Biochemist: How does the starting nanobody sit on its target, a bacterial DUF4265 domain-containing protein?

Target: MDEETIIDIKMYVPEEASTGTYQVIKVSEHRYKLTNNDPFSEILTYGTTIEVLPEKKDNGALVFKKVYAESDYNLVVINLPISLNETEMRVVGQMIIDEGGYWEVIFGGMGYVNLPKTSTLNVITELNKLTKAKQEN

Starting nanobody: QVQLVESGGGLVQPGGSLRLSCVASGFTVSSYSMNWFRQAPGKEREFVAGVFSGKDKAYYADSVKGRFTVSRDDAKNTVYLQMNSLKPEDTGVYYCKRDWGRFEGGLWGQGTQVTVSS

Structural biologist: All structures here are models, and every effect on binding is a computed judgment of the interface, not a measurement. Numbering runs sequentially along each chain, with no antibody scheme.

The nanobody surrounds the target's V105–G108 stretch. Binder S33, N35 and D99 hydrogen-bond to the backbone there, while F47, F52 and Y59 gather around target F107. CDR2 also covers the target's D38–F40 loop, and W100 in CDR3 lies against target E86, M89, R90, W103 and V105.

Biochemist: Against that reference, what does F52V/R102I do?

Structural biologist: It is a predicted loss. Binder F52 touches target D38, P39, F40, I106 and F107, and R102 hydrogen-bonds to the backbone of target T35. Valine offers less surface and isoleucine lacks a polar side chain, but the mutant has no reliable placement, and either replacement could be responsible.

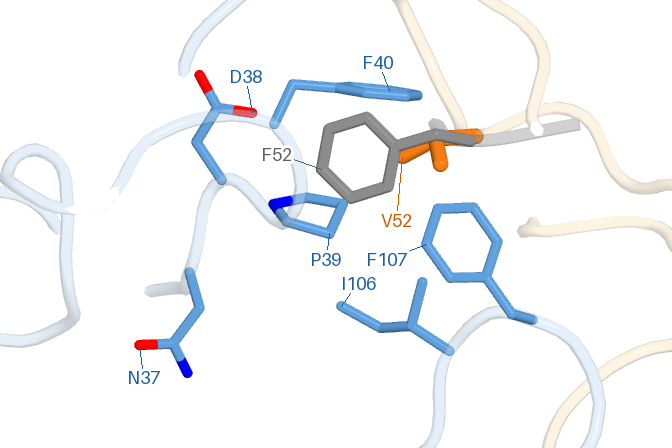
F52V near target P39, I106 and F107, with the old side chain gray, the new one orange and target residues blue. Here and below, any dashes link polar atoms that lie close in one sampled model; a bond that most other predictions lack is treated as absent in the text.

Biochemist: And D99V/F103Y in CDR3?

Structural biologist: A much poorer predicted binder, with no dependable pose. Binder D99 hydrogen-bonds to the backbone of target F107 and G108, which valine's side chain cannot do. That is a plausible cause, although F103, against target I97, changes too.

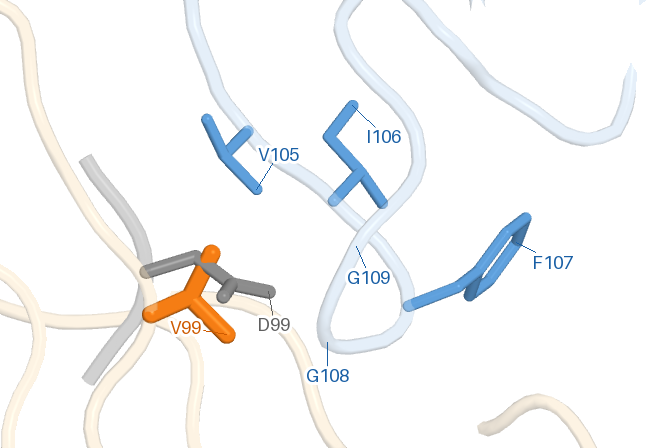
D99V beside target V105–G109.

Biochemist: What about G106P in the same loop?

Structural biologist: Predicted binding is essentially unchanged. The glycine has no consistent partner, and proline only grazes target E86.

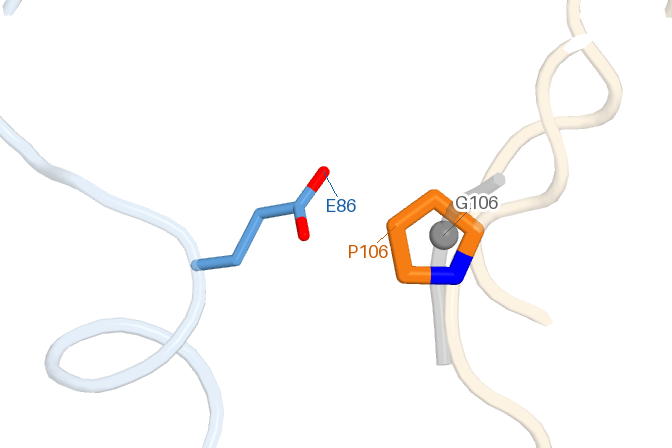
G106P near target E86.

Biochemist: How does K57L in CDR2 fare?

Structural biologist: It comes out about level. Lysine and leucine both rest against target F40, suggesting that this contact needs no positive charge.

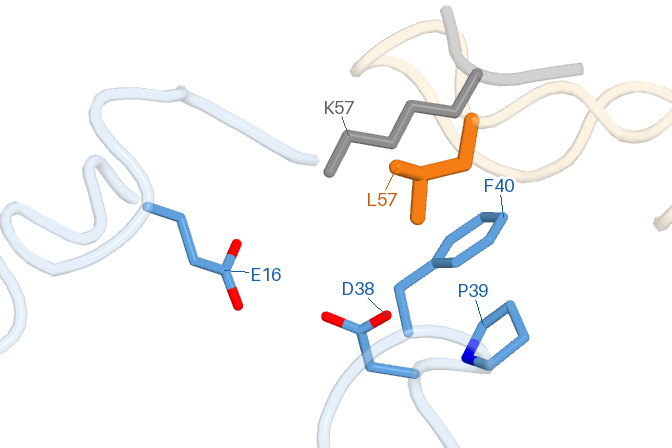
K57L near target D38, P39 and F40.

Biochemist: What happens with D99G/R102Y?

Structural biologist: A large predicted loss. Glycine removes the carboxylate that bonds to the target's F107–G108 backbone, and tyrosine replaces the arginine reaching target T35. The model cannot settle on a pose, and the two effects cannot be separated.

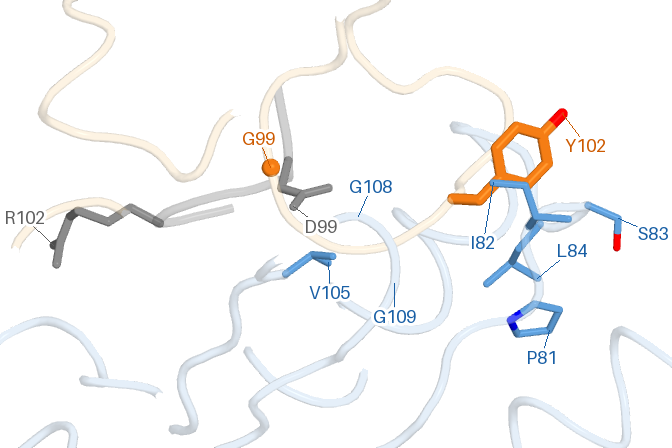
D99G/R102Y laid onto the earlier design's pose, with target P81–L84, V105, G108 and G109.

Biochemist: And S31R/K57W, spanning CDR1 and CDR2?

Structural biologist: That is a predicted gain, and it becomes the reference. Binder R31 keeps serine's backbone hydrogen bond to target Q23 and adds a salt bridge to D8. Where lysine meets only target F40, the broad ring of W57 also covers Y22, D38 and P39, while binder F52 gives up D38 and F40. Either replacement, or both, could supply the gain.

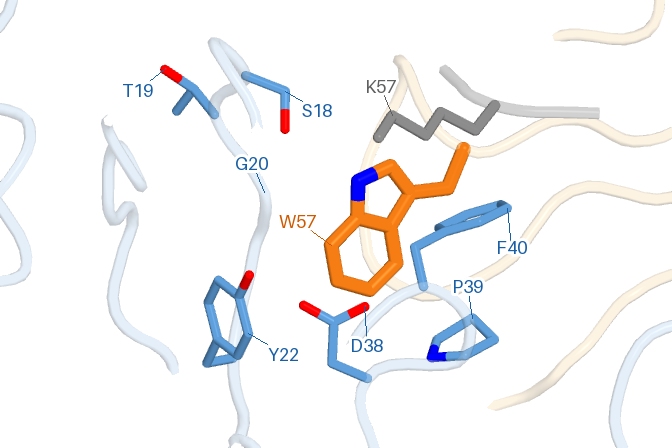
K57W among target Y22, D38, P39 and F40.

Biochemist: What does S33V do in CDR1?

Structural biologist: On its own it makes a far poorer predicted binder, without a trustworthy pose. Binder S33 sits against target I106 and hydrogen-bonds to the F107 backbone. Valine lacks the hydroxyl and adds a branch, so it probably both loses that bond and crowds the site.

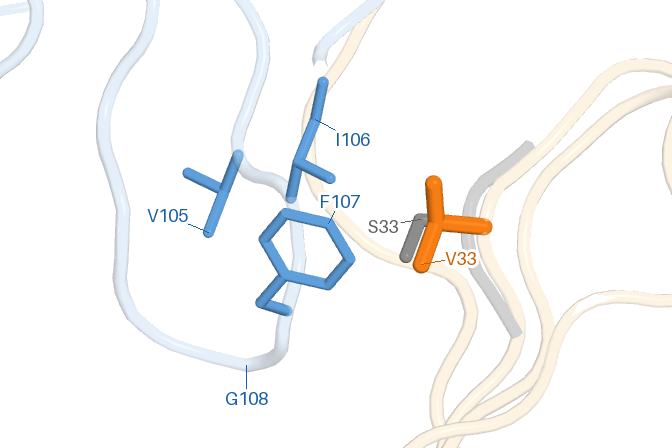
S33V beside target I106 and F107.

Biochemist: What if two aromatics shrink, in Y59G/F103S?

Structural biologist: The prediction hardly moves, so the reference stays. Binder Y59 leans on target F107 and F103 on target I97, and their replacements only brush those partners. Binder W57 now reaches F107, which may compensate.

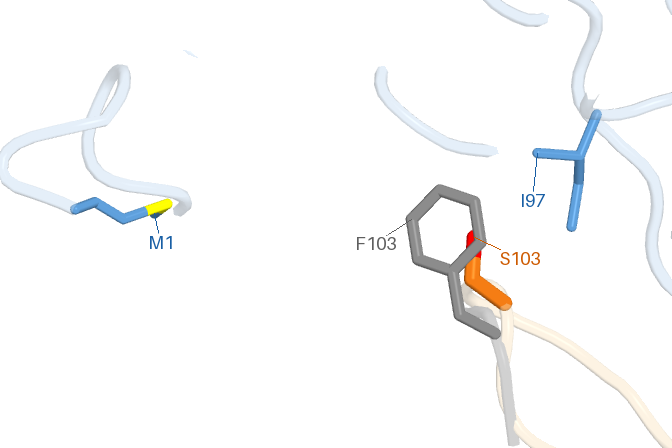
F103S with target M1 and I97.

Biochemist: How about R31T/W57K?

Structural biologist: This mutant shows a predicted loss. Binder T31 holds neither target D8 nor Q23, and K57 retains only target F40. That undoes the contacts added by S31R/K57W, without showing which position matters more.

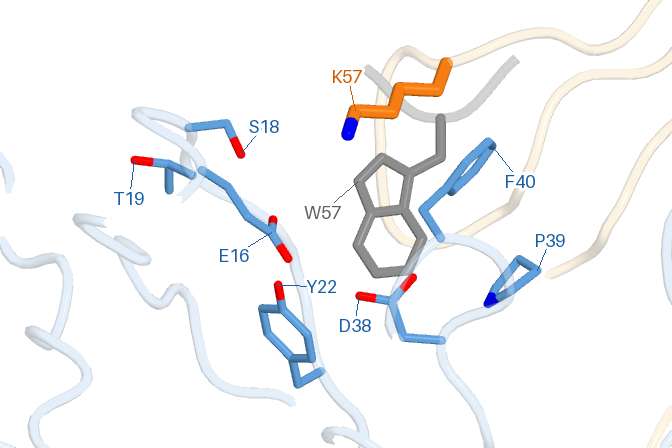
W57K near target Y22 and D38–F40.

Biochemist: And S30T in CDR1?

Structural biologist: No appreciable predicted change. Both residues merely skim target D8, so the extra methyl seems to have little to act on.

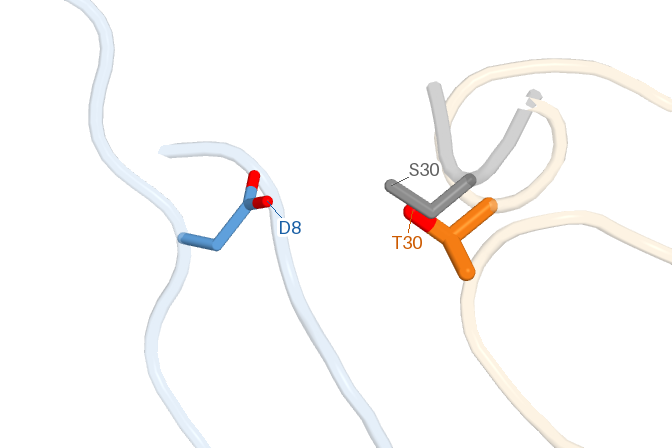
S30T near target D8.

Biochemist: What comes of S53Q/D99G?

Structural biologist: Predicted binding falls sharply, and no convincing pose emerges. Binder S53 hydrogen-bonds to the backbone of target T21, where the longer glutamine may not fit, and glycine again removes D99's bonds. All three mutants lacking D99 fare badly, which implicates it, though each carries a second replacement.

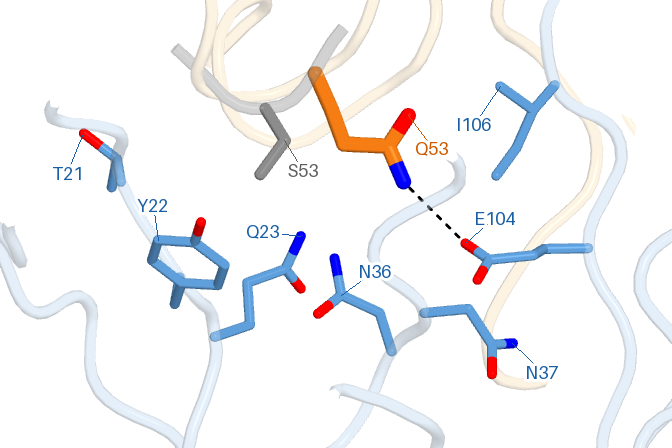
S53Q near target T21, Y22 and Q23.

Biochemist: What about G50R in CDR2?

Structural biologist: The result is a large predicted loss, with the nanobody's placement uncertain. Binder G50 lies in glancing contact with target F107. I infer that there is no room for a long, charged side chain beside that ring.

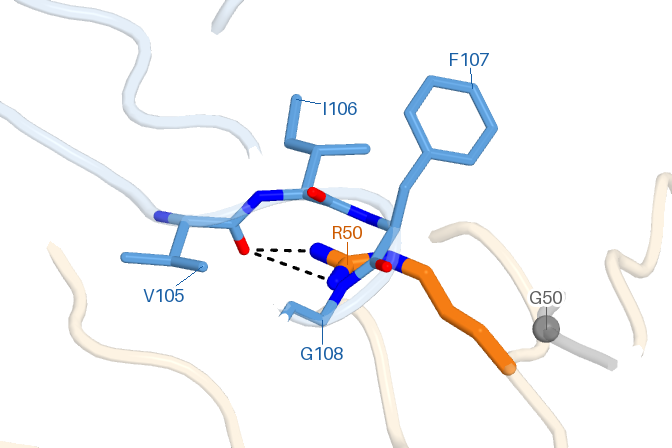
G50R beside target V105–G108.

Biochemist: And F52Y, which adds only a hydroxyl?

Structural biologist: It gives a better predicted binder and is carried forward. The ring keeps its contacts with target P39, I106 and F107, and tyrosine adds hydrogen bonds to target N36 and E104. The site appears to suit an aromatic with a polar tip. Binder F47 also gains contact with target G108.

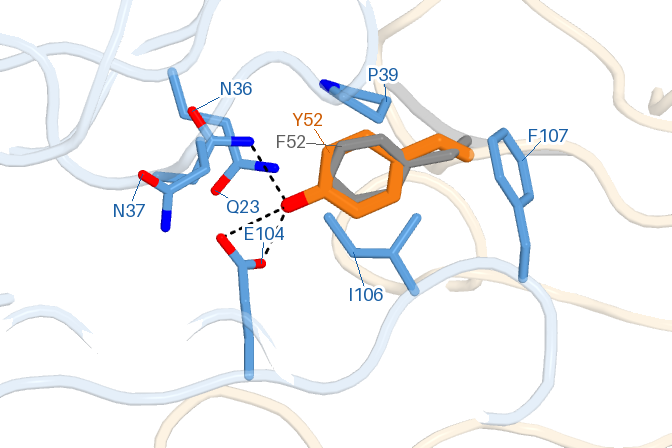
F52Y among target N36, P39, E104, I106 and F107.

Biochemist: How does W57K/R102S compare with that reference?

Structural biologist: It is roughly a predicted tie, and is not kept. Binder K57 again touches only target F40. Binder R102 contacts target I6 and T35, whereas serine meets target I97 and Y102 and hydrogen-bonds to the W103 backbone. Either those contacts offset the missing tryptophan, or W57 contributes little here.

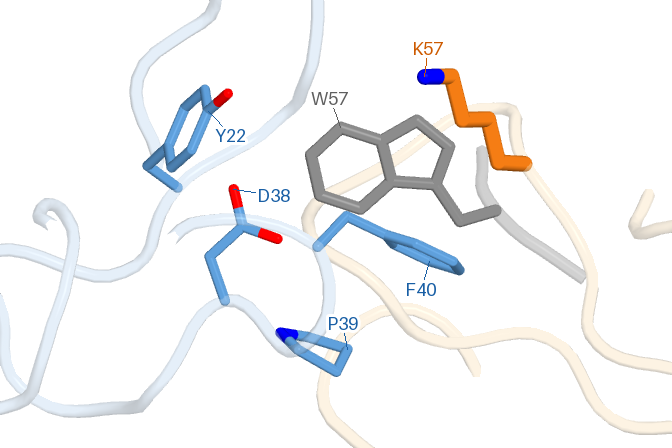
W57K beside target Y22, D38, P39 and F40.

Biochemist: What does G54D/G106R do?

Structural biologist: The pair brings a predicted gain and becomes the reference. Both glycines have little or no target contact. Binder D54 now lies against target G20 and T21, hydrogen-bonding to T21, while R106 forms a salt bridge with target E86 and bonds to the L84 backbone. Binder W100 picks up target L80 and L84 but loses its backbone bond to V105. The credit cannot be divided between the replacements.

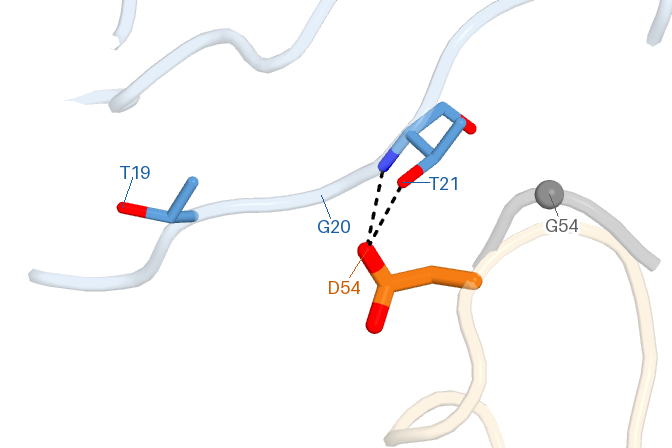
G54D beside target T19, G20 and T21.

Biochemist: And R102H/G105P in CDR3?

Structural biologist: Predicted binding stays about the same. Binder R102, by now against target R90, Y102 and W103, gives way to a histidine that touches target I97 and Y102 and bonds to W103. Proline meets target E86 more fully than glycine, and binder W100 regains its bond to target V105. The contacts do not explain why no gain follows.

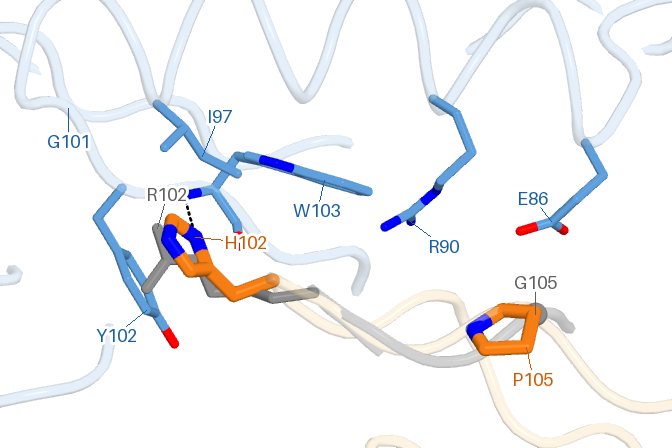
R102H/G105P with target E86, R90, I97, Y102 and W103.

Biochemist: Which design comes out best overall?

Structural biologist: The one carrying S31R/F52Y/G54D/K57W/G106R. It is a far better predicted binder than the start, with a confidently modelled interface.

Final nanobody: QVQLVESGGGLVQPGGSLRLSCVASGFTVSRYSMNWFRQAPGKEREFVAGVYSDKDWAYYADSVKGRFTVSRDDAKNTVYLQMNSLKPEDTGVYYCKRDWGRFEGRLWGQGTQVTVSS

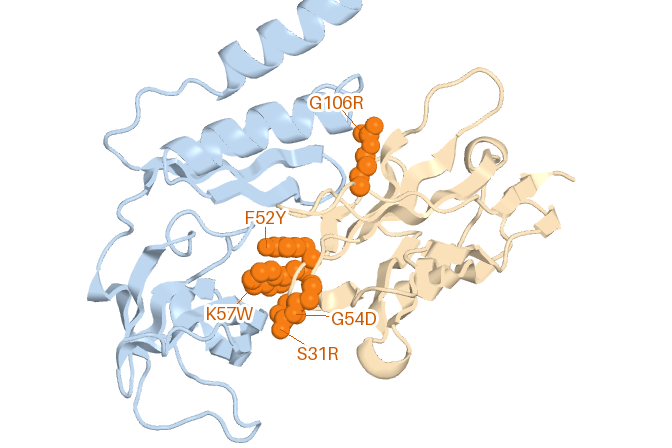
The final complex, target pale blue and binder pale orange, with side chains that differ from the start as orange spheres.

Biochemist: So what does this target want from a binder?

Structural biologist: The predictions favor polar groups that meet the backbone of target F107 and G108, from binder S33, N35 and D99, with aromatics around F107. Tyrosine suits binder position 52, combining ring contact with bonds to target N36 and E104. Binder W100 covers a largely hydrophobic patch including target L80, L84, M89 and W103, though no mutant tests it.

Around that core, the favored design has arginines at binder 31 and 106 facing target D8 and E86, aspartate at 54 for target T21, and tryptophan at 57 over the D38–F40 loop. These arrive in pairs, so their individual worth is uncertain. Binder positions 30, 57, 59, 102, 103 and 105 each tolerate some change.

The predictions argue against valine at binder 33, arginine at 50 and, less directly, shrinking the aromatic at 52 or removing D99. They favor preserving the close fit around target F107 while adding complementary contacts at its edges.